# Fitting a minibinder to a LuxR family regulator

How does a small helical protein cover a surface where aromatic and aliphatic side chains lie among charged ones? It must displace water from the oily parts without stranding charges. That is the problem this site on a LuxR family transcriptional regulator from Reyranella sp. CPCC 100927 poses for a 75-residue minibinder.

Target sequence: MRRASTAARWQSAARIEAGSNIAAVAAAFADAIAPSGYTHSVLAAFLPADRGPPPYVFFSNTPDVWRQTYLDNNMSAIDSVIAESRRRIAPFTWAELLAMRPEPPEEEPLSAFSAACGLEDGFVVPIHGPGGYVAVASLLSTRSLPSPPPEQRAWLYMLSFLAHERCRALKNVDPGGPQIEKLTARENDCLRWVAAGKSDWETGRILGIAPTTVKFHVERARRKLGAHSRTQAVARLFLRGGS

Starting binder: MSRSVRRGRRLLRRLRRRIRRLARKDPSSRFYARILEFFETFALAFGGADEATVRRILRRFVESSGNPAGLAIFD

Predicted structure:
Amino acid sequence: MRRASTAARWQSAARIEAGSNIAAVAAAFADAIAPSGYTHSVLAAFLPADRGPPPYVFFSNTPDVWRQTYLDNNMSAIDSVIAESRRRIAPFTWAELLAMRPEPPEEEPLSAFSAACGLEDGFVVPIHGPGGYVAVASLLSTRSLPSPPPEQRAWLYMLSFLAHERCRALKNVDPGGPQIEKLTARENDCLRWVAAGKSDWETGRILGIAPTTVKFHVERARRKLGAHSRTQAVARLFLRGGS
Amino acid sequence: MSRSVRRGRRLLRRLRRRIRRLARKDPSSRFYARILEFFETFALAFGGADEATVRRILRRFVESSGNPAGLAIFD
């Protein structure tokens, strides 16, 4: 890295931190990682694996067909990148993951599909938080890249961390807003099943309470999170570290 | 090298020592292991951070962990 590129690197980090919306953060992140050879990126958050809901995607510029197919088929449930991200603190490449274990046969369709979409290489940054919260930044390339040296890994990790923190702040209105009340255990339970895609009736069956009682708890949770919709309440629940 | 960068380097050395002490006192703690790993990653990524930048980023990481006891590394 030349001296001018060091100053430019921190200007790039500052642009990520200053992003006024998710699209601005995503664009600044894409610009910051491009000199390292990464043409595409995904930042997404995952609930603990035993719950099984689809990920919360902050941003993605992967081909639409890849993203849609991945989500529609719940590929995060079989994707070794996600499984390894839950166990690992340090970032890793696709090649390093493959070297640690052979690809299981159930993953072959994902690998073939990613290659068919032109995605040849990846650098994966796990980001852990409380309550089993994991976010994953996947930095992707249309060509095979050399294994990043330690300084470059550290830099890509820092960019991913900053992008994640800014995205969480943008999805959460806590800065400068009223203090959010704590959710009761019942409010938390109800909202988590709603986040998993269950209706009030289904949630009531699971929890042993009436659907009208579920509706009451979800509405109280929504108001406590300062959300204008159930969808926004779900986003805020996820992004506060799996309360 | 500016004064603020020299202060940043001294802060990094002080924080490294403190984090390692805390990790040794509680070797089963994933929390201090994660802070130490993040700290070493930050130190490797940025050789010229000023003191304000070091404090801001490391504080944000500790705060994002959900355990405010980790702010003691800054005492």
């Amino acid at each position: 890295m030349r001296r001018a590129s060091t100053a430019a690197r921190w200007q790039s980090a500052a642009r990520i931190e200053a992003g006024s919306n998710i699209a601005a953060v995503a664009a600044a992140f894409a610009d910051a990682i491009a000199p390292s050879g990464y043409t595409h990126s995904v930042l997404a958050a995952f609930l603990p694996a035993d719950r099984g809901p689809p990920p919360y995607v902050f941003f993605s510029n992967t081909p639409d067909v890849w993203r849609q197919t991945y989500l529609d088929n719940n590929m995060s449930a079989i994707d070794s990148v996600i499984a390894e991200s839950r166990r690992r603190i340090a970032p890793f490449t696709w090649a390093e993951l493959l070297a640690m274990r052979p690809e299981p046969p159930e993953e072959e369709p994902l690998s073939a599909f990613s290659a068919a979409c032109g995605l040849e290489d990846g650098f994966v940054v796990p980001i852990h938080g409380p309550g089993g919260y994991v976010a994953v930044a996947s930095l992707l390339s249309t060509r095979s890249l050399p294994s990043p040296p330690p300084e470059q890994r550290a830099w890509l990790y820092m960019l991913s961390f900053l992008a994640h923190e800014r995205c969480r702040a943008l999805k959460n209105v806590d800065p400068g807003g009223p203090q959010i009340e704590k959710l009761t255990a019942r409010e938390n339970d109800c909202l988590r099943w709603v986040a998993a895609g269950k209706s009030d009736w289904e949630t009531g069956r699971i929890l042993g309470i009436a659907p009208t009682t579920v509706k009451f708890h979800v509405e109280r949770a929504r108001r406590k999170l300062g959300a204008h919709s159930r969808t926004q309440a779900v986003a805020r629940l996820f992004l506060r570290g799996g309360s | 090298m500016s004064r603020s960068v020299r202060r940043g380097r001294r802060l990094l050395r002080r924080l490294r020592r403190r984090i390692r002490r805390l990790a040794r006192k509680d070797p089963s703690s994933r929390f201090y292991a994660r802070i130490l790993e993040f700290f070493e990653t930050f130190a490797l990524a940025f050789g010229g951070a000023d003191e304000a930048t070091v404090r801001r980023i490391l504080r944000r990481f500790v705060e994002s962990s959900g355990n405010p006891a980790g702010l003691a590394i800054f005492d």

All structures and binding effects described here are computed, not measured. Each mutant is made from, and compared with, the baseline, meaning the best design so far.

## The binder's second and third helices

Are R34M, T41P and A45R together expected to enhance or reduce affinity? They are expected to reduce it greatly. In the baseline, binder R34 lies against target I89 and H128, while binder T41 and A45 meet the target helix around A154. The mutant has no reliable bound structure. Proline may break helix 2 and arginine may crowd the interface, but the effects cannot be separated.

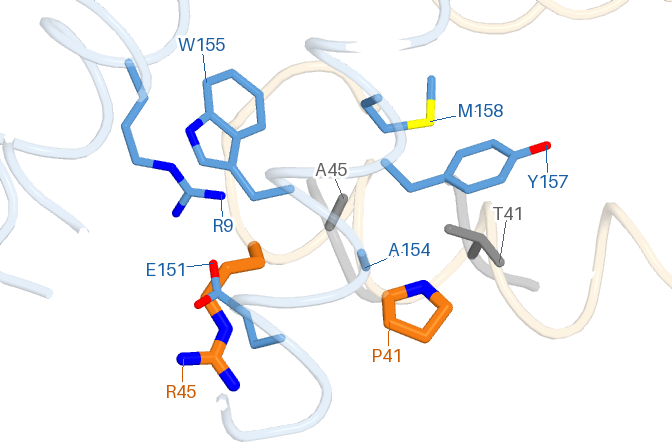
A45R and T41P are laid onto the baseline pose, with old side chains gray, new ones orange and target residues, including R9, A154, Y157 and M158, blue. Each close-up shows one of several predicted models, with close polar atoms joined by dashes; some don't hold up in repeat predictions, and the text doesn't count them.

Does the S64G mutant gain or lose affinity? It is predicted to lose a great deal. Binder S64 only grazes the target near F161 and E165, yet with glycine no convincing complex emerges. Glycine's flexibility may weaken helix 3.

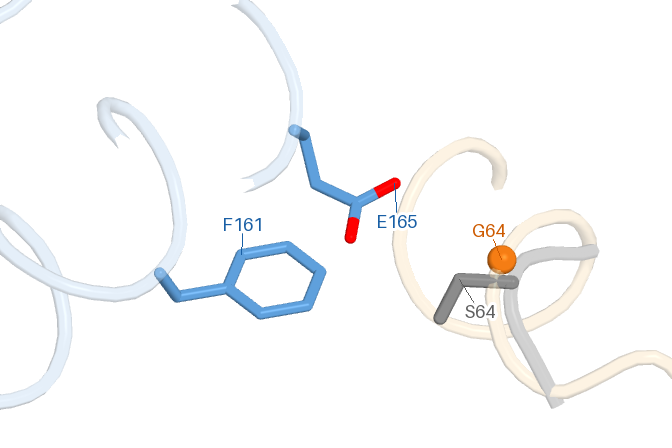
S64G is shown beside target F161 and E165.

Would R34Q, E37P and R60H make the binder better? Probably not; it looks far worse. Binder R34 and E37 originally touch target I89, and binder R60 forms a salt bridge with target E17. The mutant cannot be placed confidently. A proline within a helix and the loss of positive charge are both plausible causes.

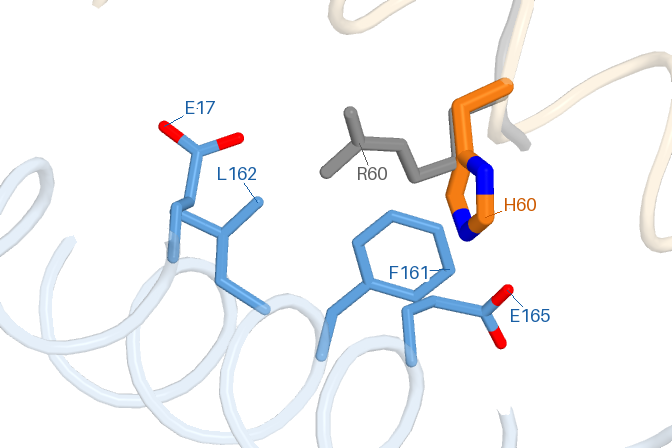
R60H is laid onto the baseline pose near target E17, F161 and E165.

Is V62A expected to enhance or reduce affinity? A large reduction is expected. Binder V62 has no lasting target contact, so contacts do not explain why the mutant lacks a dependable pose. Valine may support the binder's own fold.

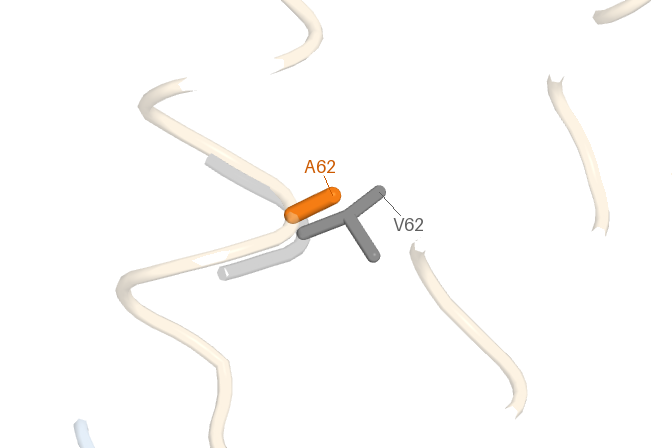
V62A is shown with no target residue close enough to draw.

## The target's I89 loop and neighboring helices

Does the E37V mutant gain or lose affinity? It is predicted to gain greatly, and becomes the baseline. Both side chains rest against target I89, but valine presumably suits that hydrocarbon better than a carboxylate that prefers water. Elsewhere, binder F42 reaches target W10 and binder S64 reaches target F238, while binder R34 loses its hydrogen bond to the target H128 backbone.

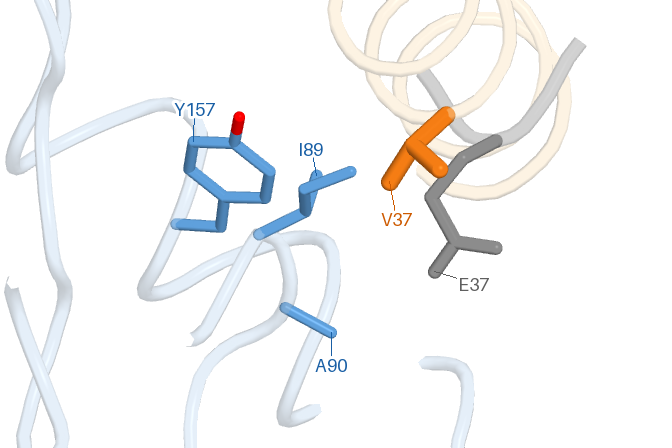
E37V is shown with target I89, A90 and Y157.

Would R34Q, F61M and S64L improve the binder? Probably not; it looks much worse. The original side chains touch target I89 and H128, F161, and F238, respectively, and the mutant finds no trustworthy placement. Losing an aromatic pairing or enlarging a small side chain could be responsible.

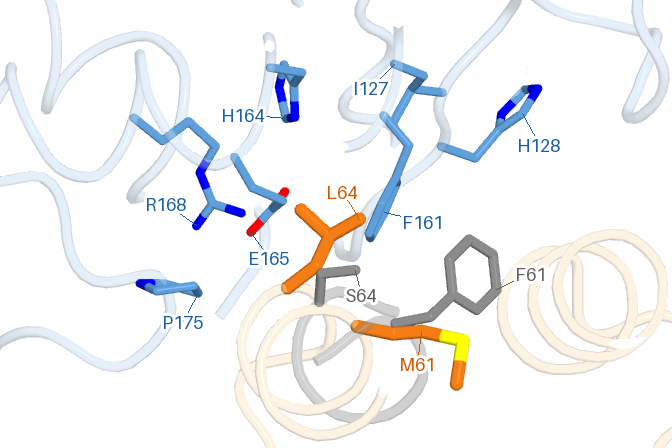
S64L and F61M appear near target H128, F161, E165 and R168.

Are G47E, L71K and A72E expected to raise or lower affinity? They are expected to lower it. Binder position 47 goes from brushing target T6 to brushing T6 and W10, while the other two make no stable contact either way. Contacts along helix 2 shift, with binder T41 leaving target A154. The binder's loop may need glycine's flexibility, though no single cause is clear.

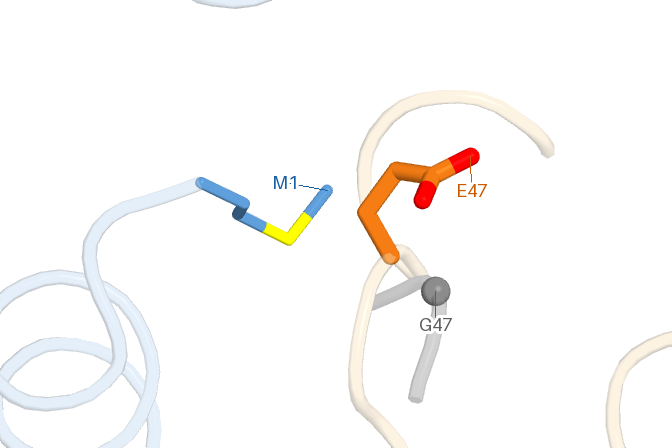
G47E is shown with target M1.

## The face of binder helix 2

Does the F42L mutant gain or lose affinity? The prediction is a large loss. Binder F42 spans target W10 and M158, whereas leucine reaches only M158, and binder L44 also leaves target P150. The broad ring probably fills space that leucine cannot.

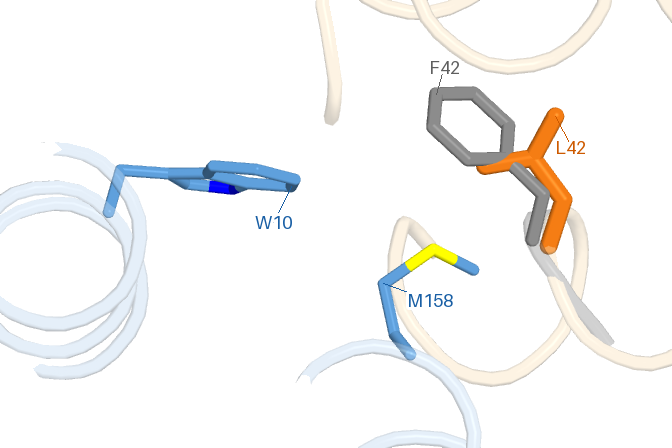
F42L is shown with target W10 and M158.

Would V37F, T41S and A45V make the binder better? Probably, yes, and all three enter the baseline. Binder F37 keeps target I89 and adds A90, P91 and Y157. Binder S41 retains threonine's contacts with target A154 and Y157. Binder V45 gives up a backbone hydrogen bond to target R9 but extends from target A154 to W155 and M158. Wider nonpolar coverage likely helps, even as binder F42 leaves target W10, but no one replacement can take the credit.

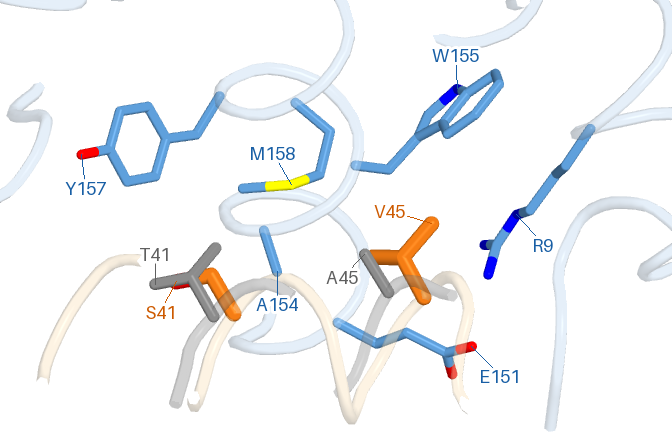
A45V and T41S appear with target R9, A154, W155, Y157 and M158.

Is A33L expected to enhance or reduce affinity? It is expected to do neither, so alanine stays. Leucine turns a glancing contact with target I89 into a fuller one. That may add little because binder R34 and F37 already cover this residue.

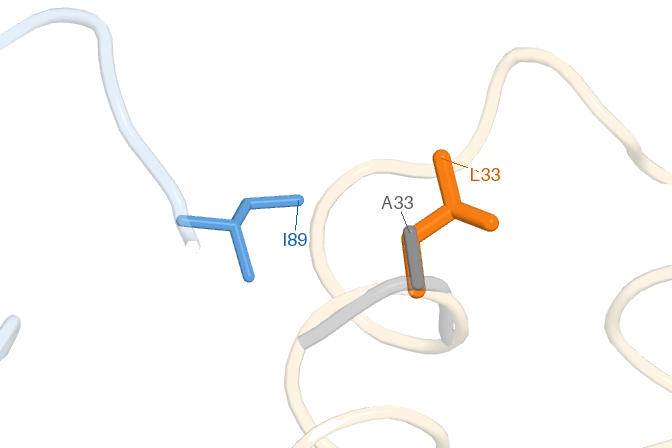
A33L is shown beside target I89.

Does the F37H mutant gain or lose affinity? Neither; predicted affinity is about the same, and phenylalanine stays. Histidine loses target P91 but holds I89, A90 and Y157, suggesting that a smaller, more polar ring is enough here.

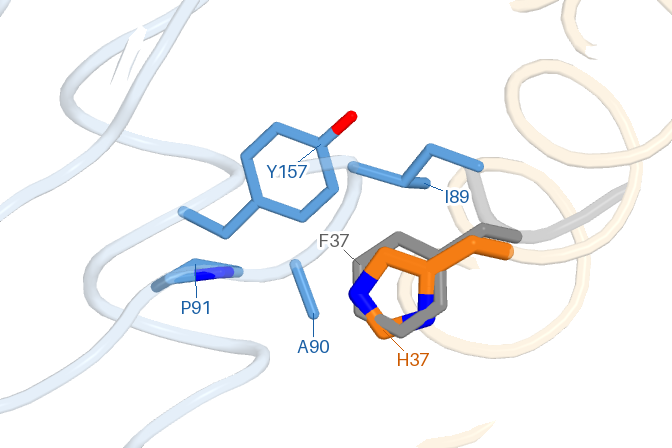
F37H is shown with target I89, A90, P91 and Y157.

## Around target W10 and M158

Would A33Y, A49F and P68M improve the binder? Probably not; it looks far worse. Tyrosine, like alanine, only skims target I89, and phenylalanine adds target T6 to an existing W10 contact. Methionine loses proline's contact with target A196, while binder V45, R60 and S64 part from target M158, F161 and F238, respectively. The added bulk may shift how the binder sits.

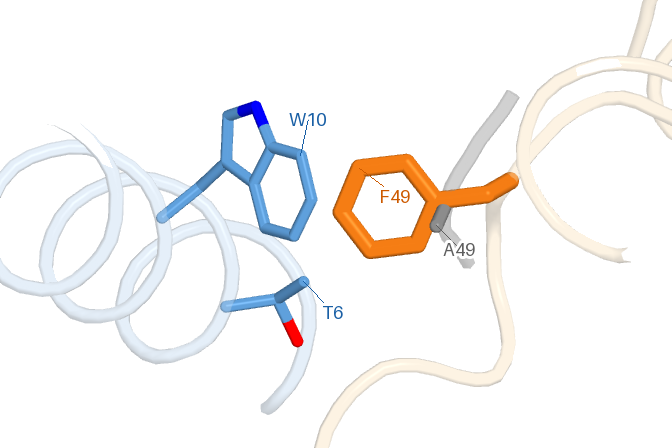
A49F is shown with target T6 and W10.

Is F46Y expected to strengthen or weaken binding? Little change is expected, and the baseline stands. Binder F46 touches target R9, W10, W155 and M158, while tyrosine holds none of them steadily. New contacts from binder F42 to target W10 and binder V45 to target E151 may compensate.

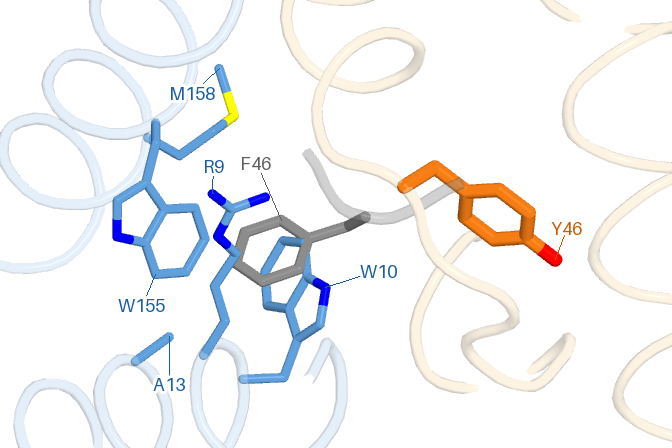
F46Y is shown with target R9, W10, W155 and M158.

Does the mutant with R30M, F38Y and A49Q gain or lose affinity? It is predicted to lose affinity. Methionine trades a hydrogen bond to the target R87 backbone for contact with target I89, and glutamine stays on target W10. Tyrosine keeps target Y157 and F161 but loses M158, while binder F46 leaves target W10 and W155. The new hydroxyl may suit this oily patch poorly, but its effect is not isolated.

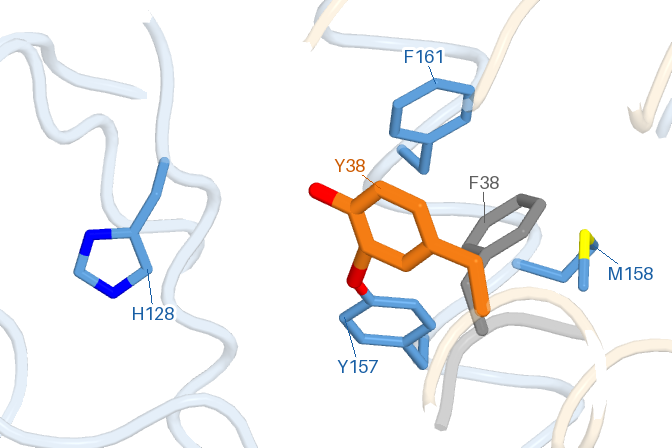
F38Y is shown with target H128, Y157, M158 and F161.

Would F46Y, R60G and F61L make the binder better? Probably not; it looks much worse. Tyrosine again disengages, glycine gives up arginine's close contacts with target F161 and E165, and leucine still meets target F161. Since F46Y alone changes little, suspicion falls on the helix 3 replacements, where glycine could also loosen the backbone.

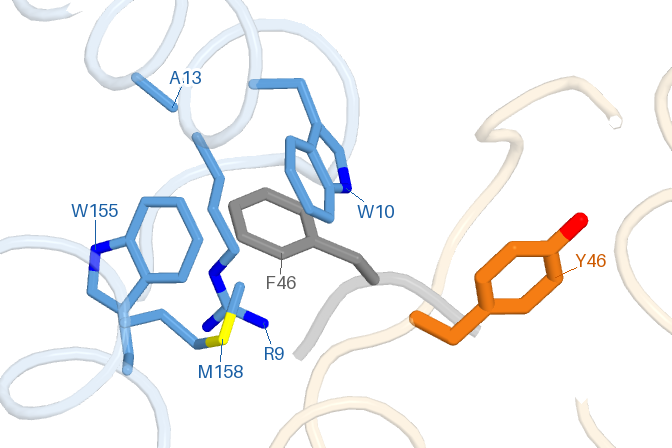
F46Y appears near target R9, W10, A13, W155 and M158.

## Binder helix 1 and the target's Y157 patch

Is R16L expected to enhance or reduce affinity? Neither is expected, and it is not kept. Both side chains lack a lasting target contact, so this helix 1 position seems to matter little to the interface.

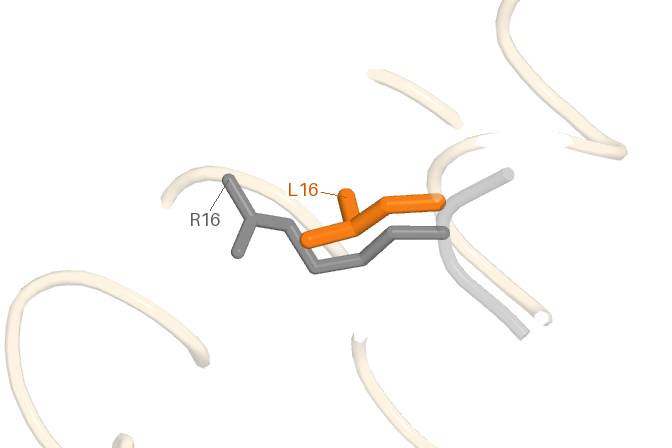
R16L is shown with no target residue near enough to draw.

Does the mutant with F37L, F38Y and S41P gain or lose affinity? It is predicted to lose heavily. All three baseline residues touch target Y157, and the mutant yields no credible complex. Proline may distort helix 2, as each mutant that puts one there fares badly, though always alongside other replacements.

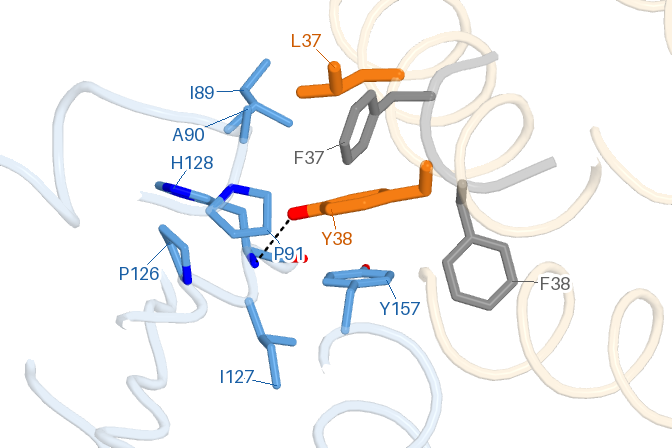
F38Y and F37L appear with target I89, P91, H128 and Y157.

Would F38I make the binder better? Probably not; it looks far worse. Binder F38 spans target Y157, M158 and F161, but isoleucine reaches only Y157, and binder S41, S64 and P68 lose contacts too. A short, branched side chain apparently cannot stand in for the flat ring.

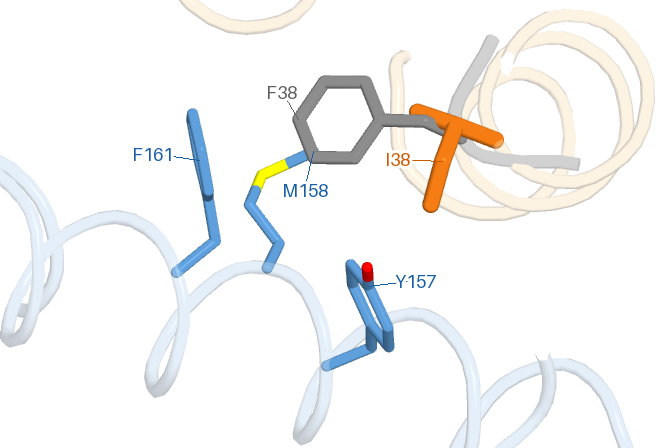
F38I is shown with target Y157, M158 and F161.

## The whole interface

The best design carries E37F, T41S and A45V relative to the start, and is predicted to be a far better binder, with a confidently modelled interface.

Final binder: MSRSVRRGRRLLRRLRRRIRRLARKDPSSRFYARILFFFESFALVFGGADEATVRRILRRFVESSGNPAGLAIFD

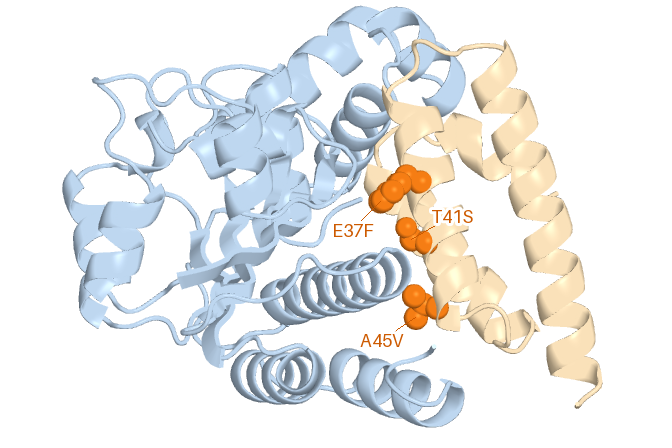
The final complex shows the target in pale blue, the binder in pale orange and the side chains that differ from the start as orange spheres.

What does this target want from a binder? The predictions favor a largely nonpolar helix 2 laid across target I89, A154, Y157, M158 and F161. Binder positions 38 and 42 do best with phenylalanine. Position 37 favors an uncharged side chain over glutamate, with histidine serving about as well as phenylalanine. Serine at 41 and valine at 45 work alongside that ring, though neither is tested alone.

On binder helix 3, the predictions favor keeping R60 and F61 against target F161, S64 near target E165 and F238, and V62 despite its lack of target contact. Binder R56 supplies a modelled salt bridge to target E17, while binder positions 16, 33 and 46 tolerate the single replacements tried. The predictions argue against proline in helix 2, glycine in helix 3, and trading the rings at 38 and 42 for aliphatic side chains.